User: How can a nanobody grip a surface that mixes charged side chains, which are costly to strip of water, with scattered nonpolar ones? The target is a DUF3489 domain-containing protein from Roseobacteraceae.

Target: MAKSRQTKTDKVREMLSRPQGSSLESICKATGWQSHSARAVLSGFRKAGYTVVRSTDGKNNKTRSVYRITASPEMAT

Starting nanobody: DVQLQASGGGSVQAGGSLRLSCVASQNINNFLDMGWYRQVPGSQRERVALIGRTKTKYAGSVEGRFTISRDNAKNSIYLQMNNLKPEDSAVYYCRALSYRSYWGQGTQVTVSS

Predicted complex (target, then binder):
Amino acid sequence: MAKSRQTKTDKVREMLSRPQGSSLESICKATGWQSHSARAVLSGFRKAGYTVVRSTDGKNNKTRSVYRITASPEMAT
Amino acid sequence: DVQLQASGGGSVQAGGSLRLSCVASQNINNFLDMGWYRQVPGSQRERVALIGRTKTKYAGSVEGRFTISRDNAKNSIYLQMNNLKPEDSAVYYCRALSYRSYWGQGTQVTVSS
């Protein structure tokens, strides 16, 4: 198995590109980042042209938001 | 870690048709989008068609003639190319996007008048 060469930012973009997305908590756990750093990275994705949406999932997931990337810059233009 | 195998290219007379296939080594639902690009020597690779989760997008020069499609069960996307013109001659590349772009090797399409 080849070693991963991705940065933490790349990892977050991958997590959010999956159909299920990821919560902010999961992002912070995966990266070791504080919440404000994770939010700054999500803002950076939007500035780069990615469509980043926030939603809530399930009945008991009301206190936790799920973030997903739904379009690449090329698809959005 | 992601491999894309493009096939279906060949030589055809103007007005003819070809169908390109691209098979991914992973579940294509994991990609944000996939697509077809083409390149002639000395030029930049240009976008031909994209397929995302809910949308498709085409270059103006191919709209109405080319159709991109996806078969999740076969981990494949396709490009149906109808009414081919000499200007469509190029190497066609399959691309899949996650955190980065992954590219296939390409398949040559040659359209003679």
């Amino acid at each position: 198995m080849a070693k991963s060469r991705q940065t933490k930012t790349d990892k977050v973009r991958e997590m959010l590109s999956r159909p299920q997305g990821s919560s902010l908590e999961s992002i912070c756990k995966a990266t070791g980042w504080q919440s404000h750093s994770a939010r700054a990275v999500l803002s950076g994705f939007r500035k780069a042209g990615y469509t980043v949406v926030r939603s809530t999932d399930g009945k008991n997931n009301k206190t936790r938001s799920v973030y997903r990337i739904t379009a690449s810059p090329e698809m959005a233009t | 870690d992601v491999q894309l195998q493009a096939s279906g290219g060949g030589s055809v007379q103007a007005g003819g048709s070809l169908r390109l296939s691209c098979v991914a080594s992973q579940n294509i639902n994991n990609f944000l989008d996939m697509g077809w690009y083409r390149q002639v020597p000395g030029s930049q690779r240009e976008r031909v068609a994209l397929i995302g989760r809910t949308k498709t997008k085409y270059a103006g020069s191919v709209e109405g003639r080319f159709t991109i499609s996806r078969d999740n069960a076969k981990n494949s996307i396709y490009l149906q190319m109808n009414n081919l013109k000499p200007e469509d001659s190029a190497v066609y590349y399959c691309r899949a996007l996650s955190y980065r772009s992954y590219w296939g090797q390409g398949t040559q399409v040659t359209v003679s008048s």

Advisor: It needs to cover nonpolar groups while giving buried polar ones a partner. Here binder Leu32 in CDR1 lies against target Tyr50 and Ile69 through Ser72, while Tyr99 in CDR3 meets target Gln6, Asp10 and Glu14. Binder Tyr37, Arg47 and Arg95 hold target Glu74.

All structures and binding changes here come from computational prediction, not the lab. Numbering is sequential along each chain.

User: What happens if binder Asp33, in CDR1, goes to Arg?

Advisor: The change is predicted to weaken binding. Asp33 hydrogen-bonds to target Ser72, whereas Arg reaches target Met75 and its backbone. The nanobody repositions, and its Leu32 leaves target Tyr50, Thr70 and Ala71, which may add to the cost.

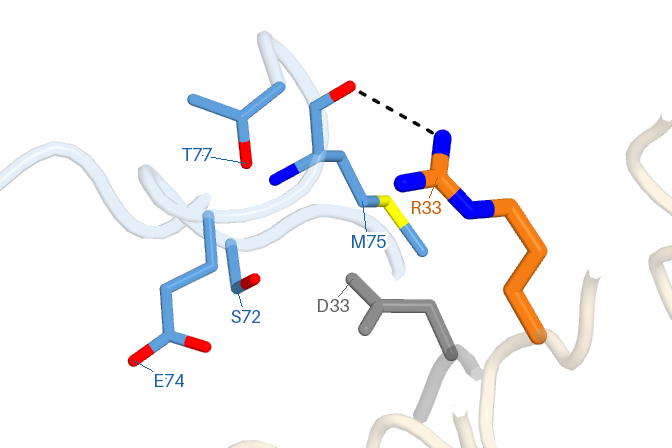
Asp33 to Arg, with the old side chain gray, the new one orange, and target Ser72, Glu74, Met75 and Thr77 blue. Here and below, any dashes link polar atoms that lie close in one sampled model; some don't hold up in repeat predictions, and the text doesn't count them.

User: And Leu32 to Ser?

Advisor: This design is expected to be a much weaker binder. Ser loses target Tyr50 and Ala71 and only grazes the rest of the patch. It is probably too small and polar to cover that surface.

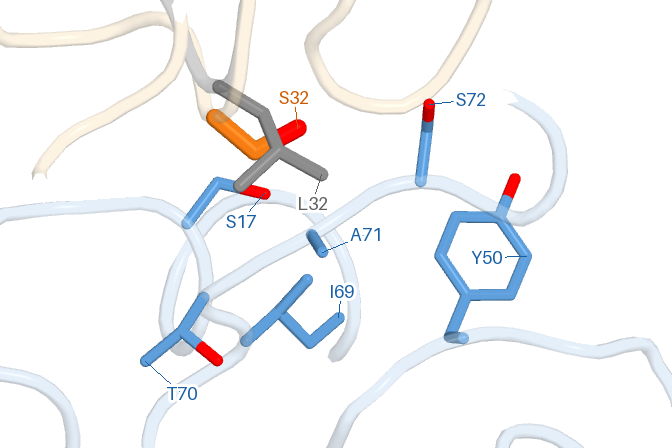
Leu32 to Ser, with target Tyr50 and Ile69 through Ser72.

User: What about Leu32 to Thr?

Advisor: The calculation disfavors it. Thr keeps target Ala71 and Ser72 and hydrogen-bonds to Ser17, but gives up Tyr50, Ile69 and Thr70. The new bond apparently cannot replace leucine's nonpolar coverage.

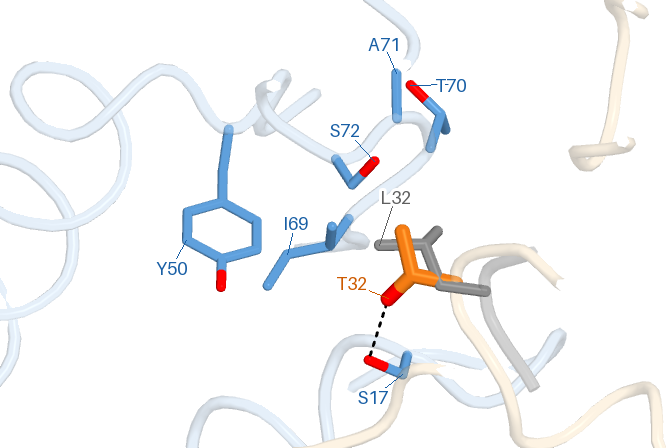
Leu32 to Thr, with target Ser17, Tyr50 and Ile69 through Ser72.

User: In CDR3, what does Ser98 to Gln do?

Advisor: Predicted binding is essentially unchanged. Ser has no lasting contact, and although Gln reaches target Glu14, that brings no evident gain. The starting sequence remains the parent, the best design so far.

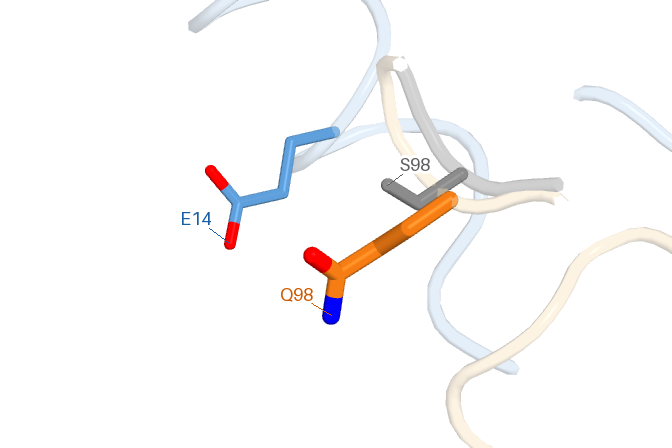
Ser98 to Gln, beside target Glu14.

User: How does Asp33 to Val fare?

Advisor: It is expected to hurt. Val touches target Met75 but cannot hydrogen-bond to Ser72, and binder Tyr37 loses its bond to target Glu74. Both Arg and Val forfeit the Ser72 bond, suggesting that it matters.

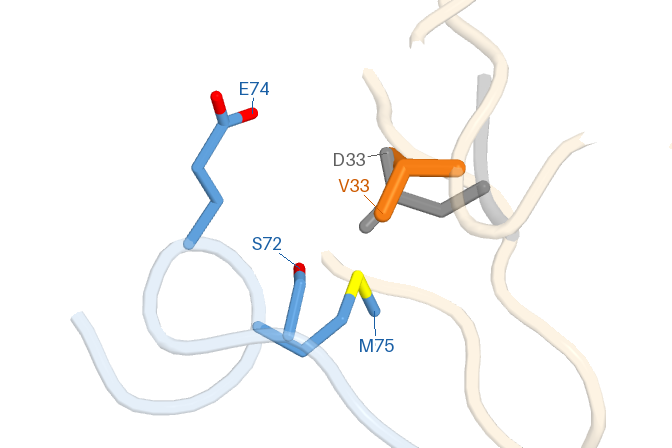
Asp33 to Val, with target Ser72, Glu74 and Met75.

User: Suppose Asn29 to Glu and Leu32 to Ile in CDR1 come with Lys55 to Arg in CDR2?

Advisor: Together they are predicted to strengthen binding, and this design becomes the parent. Ile32 keeps most of leucine's patch, trading target Thr70 for Ser17. Arg55 lies against target Met75, which Lys only brushed, and hydrogen-bonds to its backbone. Glu29, like Asn, stays at the fringe. No single change can be credited.

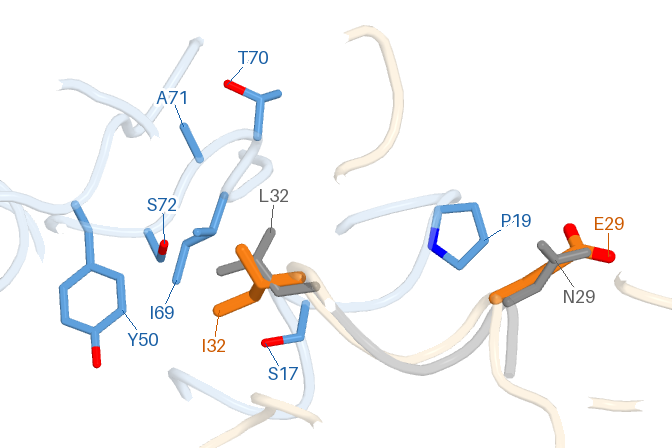
Leu32 to Ile and Asn29 to Glu, with target Ser17, Pro19, Tyr50 and Ile69.

User: What about Arg53 to Pro, in CDR2?

Advisor: The calculation favors it, so Pro53 is carried forward. Arg's hydrogen bond to the target's Ser17 backbone disappears, and Pro only skims target Arg68 and Thr70. The contacts don't explain the gain, though stiffening the loop or removing a positive charge near the target's arginines might.

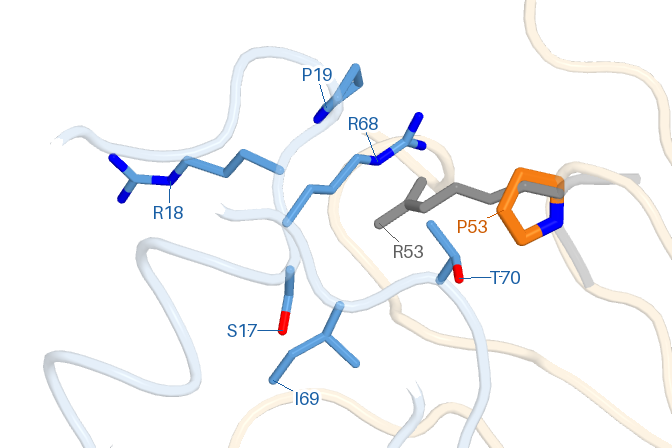
Arg53 to Pro, with target Ser17, Pro19, Arg68 and Thr70.

User: And Pro53 to Asp with Ser98 to Arg and Arg100 to Asn?

Advisor: The result is expected to be a weaker binder. Asp53 forms a salt bridge with target Arg68, and Arg98 with target Glu14, while binder position 100 stays out of contact. Exposed salt bridges often gain little over hydration, but the source of the loss is unclear.

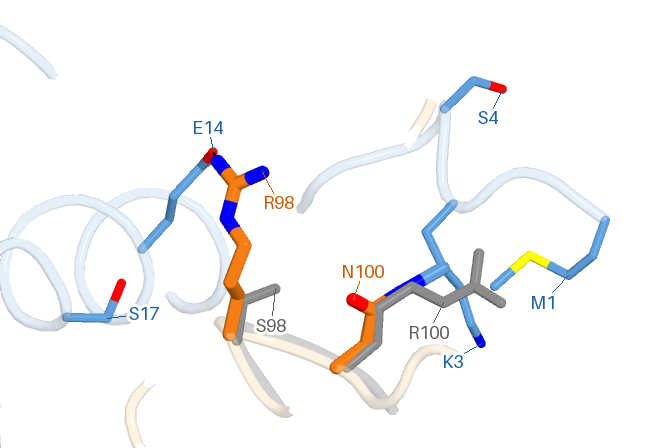
Ser98 to Arg and Arg100 to Asn, with target Glu14 and Ser17.

User: How about Asn30 to Tyr, Pro53 to Glu and Arg55 to Tyr?

Advisor: This set is strongly disfavored by the calculation. Tyr30 rests on target Pro19, and Glu53 pairs with target Arg68. Tyr55 adds target Ala71 but lacks arginine's bond to the Met75 backbone, and binder Lys57 loses its bond to the target's Glu74 backbone. The blame cannot be divided.

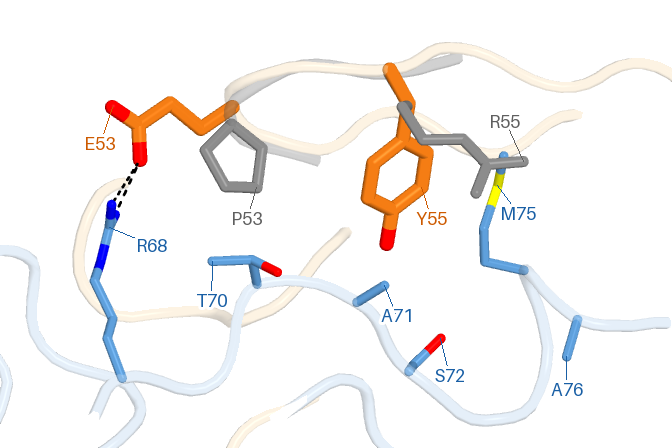
Arg55 to Tyr and Pro53 to Glu, with target Arg68, Ala71 and Met75.

User: What of Phe31 to Trp, Pro53 to Ala and Tyr99 to Arg?

Advisor: They are predicted to weaken binding severely. The complex is too uncertain for new contacts to be read. Of the replaced residues, Tyr99 has the most contact, along target Gln6, Asp10 and Glu14, making its loss a plausible but unproven cause.

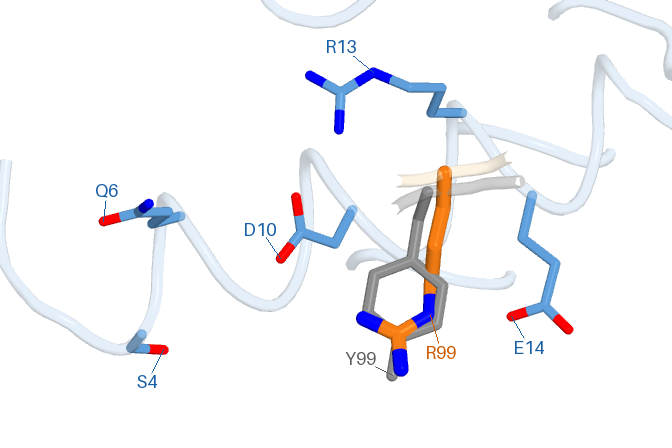
Tyr99 to Arg, with target Gln6, Asp10, Arg13 and Glu14.

User: And Ser98 to Tyr alone?

Advisor: It is expected to hurt considerably. Ser only brushes target Arg13 and Ser17, while Tyr leans on Glu14 and hydrogen-bonds to it. Those contacts don't explain the loss; perhaps a rigid ring fits less easily here than flexible Gln.

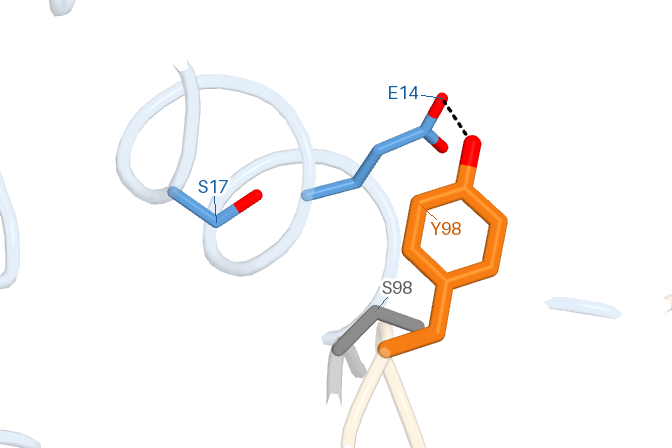
Ser98 to Tyr, with target Glu14 and Ser17.

User: What does Asn30 to Val do in CDR1?

Advisor: Weaker binding is predicted. Asn lightly touches target Ser17, Arg18 and Pro19, whereas Val grazes only Ser17. Binder Tyr99 also loses target Glu14, so the cost may be indirect.

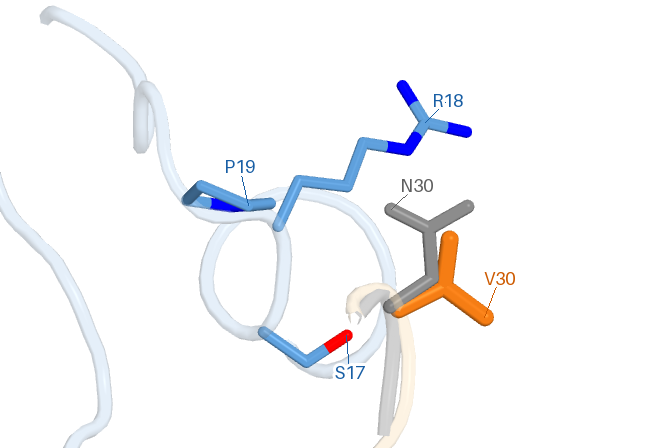
Asn30 to Val, with target Ser17, Arg18 and Pro19.

User: And Tyr99 to Trp?

Advisor: This design is expected to be a stronger binder and becomes the parent. Trp keeps target Gln6, Asp10 and Glu14 and extends to Arg5, and its backbone hydrogen-bonds to target Arg13, as in the starting design. The broader ring probably covers more of these side chains' nonpolar stems.

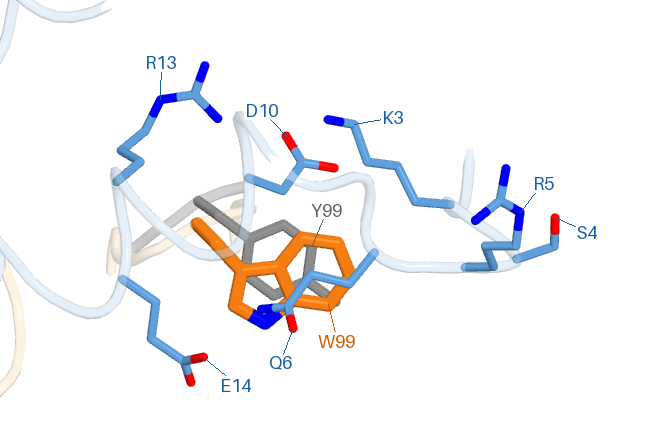
Tyr99 to Trp, with target Arg5, Gln6, Asp10, Arg13 and Glu14.

User: What about Arg55 to Phe?

Advisor: The calculation disfavors it heavily. Phe keeps target Met75 and adds Ala71, but binder Lys57 loses hydrogen bonds to the target's Glu74 backbone and Thr77. The Tyr55 design also lost that Glu74 bond, so a ring here may disturb Lys57's hold.

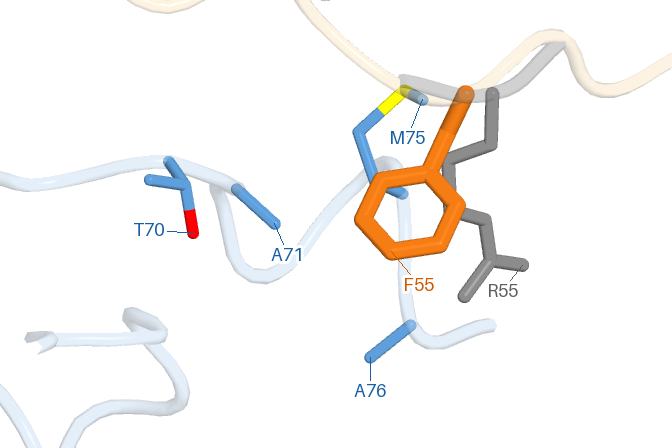
Arg55 to Phe, with target Ala71 and Met75.

User: How does Glu29 to Asp compare?

Advisor: It is expected to make little difference. Both acids rest against target Pro19, though binder Asn30 loses target Arg18. The parent keeps Glu.

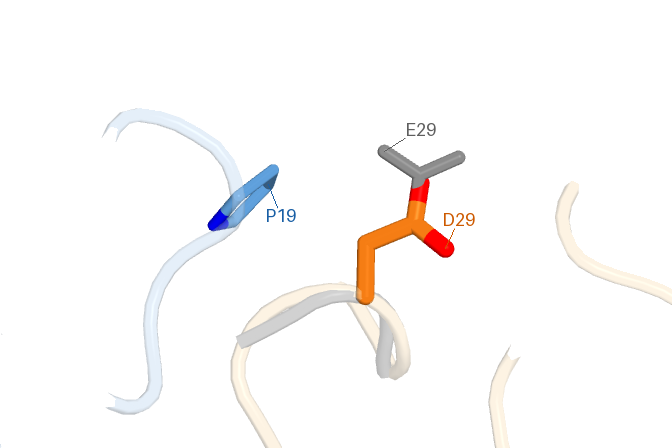
Glu29 to Asp, beside target Pro19.

User: And Asn30 to Gln, Phe31 to Ser and Ser98 to Arg?

Advisor: The combination is predicted to weaken binding. Gln30 sits more loosely on target Arg18 than Asn, and Ser31, like Phe, only skims target Ser17. Arg98 again pairs with target Glu14 without a net gain, though its own effect is not isolated.

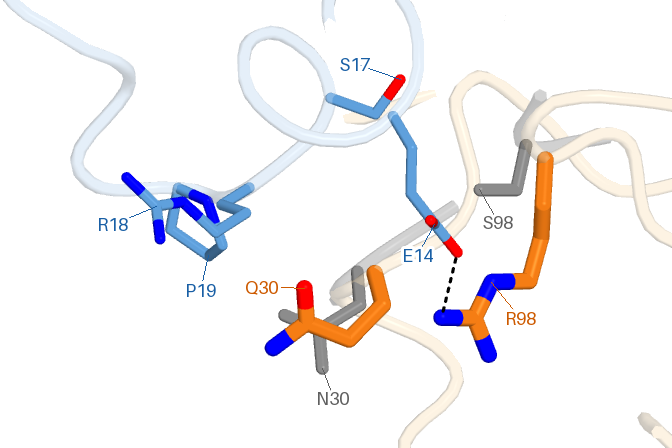
Ser98 to Arg and Asn30 to Gln, with target Glu14, Ser17 and Arg18.

User: What happens with Glu29 to Thr?

Advisor: The calculation rates it about level with the parent, which stays. Thr only brushes target Ser17 and Pro19, suggesting that neither Glu's charge nor its closer contact with Pro19 matters much.

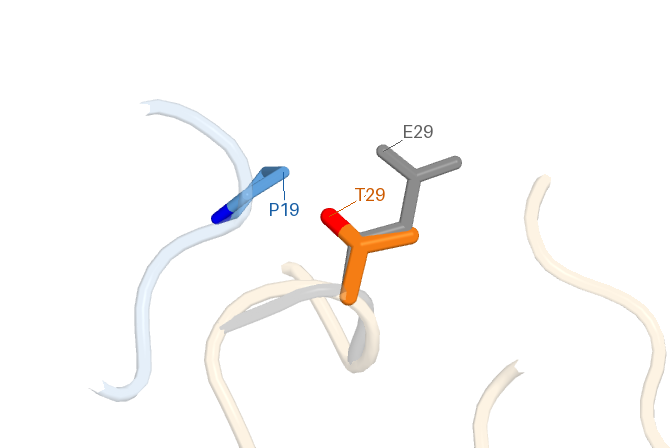
Glu29 to Thr, beside target Pro19.

User: Which design is best overall?

Advisor: The one combining Asn29 to Glu, Leu32 to Ile, Arg53 to Pro, Lys55 to Arg and Tyr99 to Trp. It is expected to be a much stronger binder than the start, and its interface is confidently predicted.

Its sequence: DVQLQASGGGSVQAGGSLRLSCVASQNIENFIDMGWYRQVPGSQRERVALIGPTRTKYAGSVEGRFTISRDNAKNSIYLQMNNLKPEDSAVYYCRALSWRSYWGQGTQVTVSS

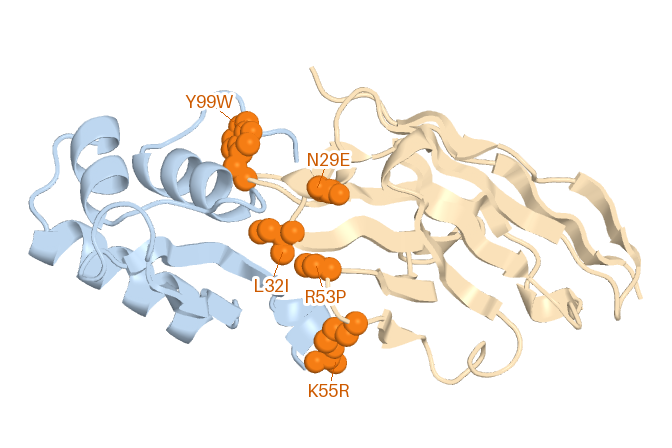
The whole final complex, with the target pale blue, the binder pale orange and the changed side chains as orange spheres.

User: So what does this target want from a binder?

Advisor: The predictions favor a sizeable aliphatic side chain at binder position 32, against target Tyr50, Ile69 and Ala71, and Asp33 bonded to target Ser72. They favor Trp99 across target Arg5, Gln6, Asp10 and Glu14, and Pro over Arg at binder position 53.

Around target Glu74 and Met75, the best model has a long, basic side chain at binder position 55 and retains Tyr37, Arg47, Leu50, Lys57 and Arg95, though these retained residues were never varied.

On the binder, position 29 tolerates Glu, Asp or Thr, while Asn30 is best left alone. The predictions argue against small polar residues at 32, Arg or Val at 33, and aromatic rings at 55 or 98. No design that adds a salt bridge to target Glu14 or Arg68 comes out ahead, so an extra contact alone is a poor guide to predicted binding.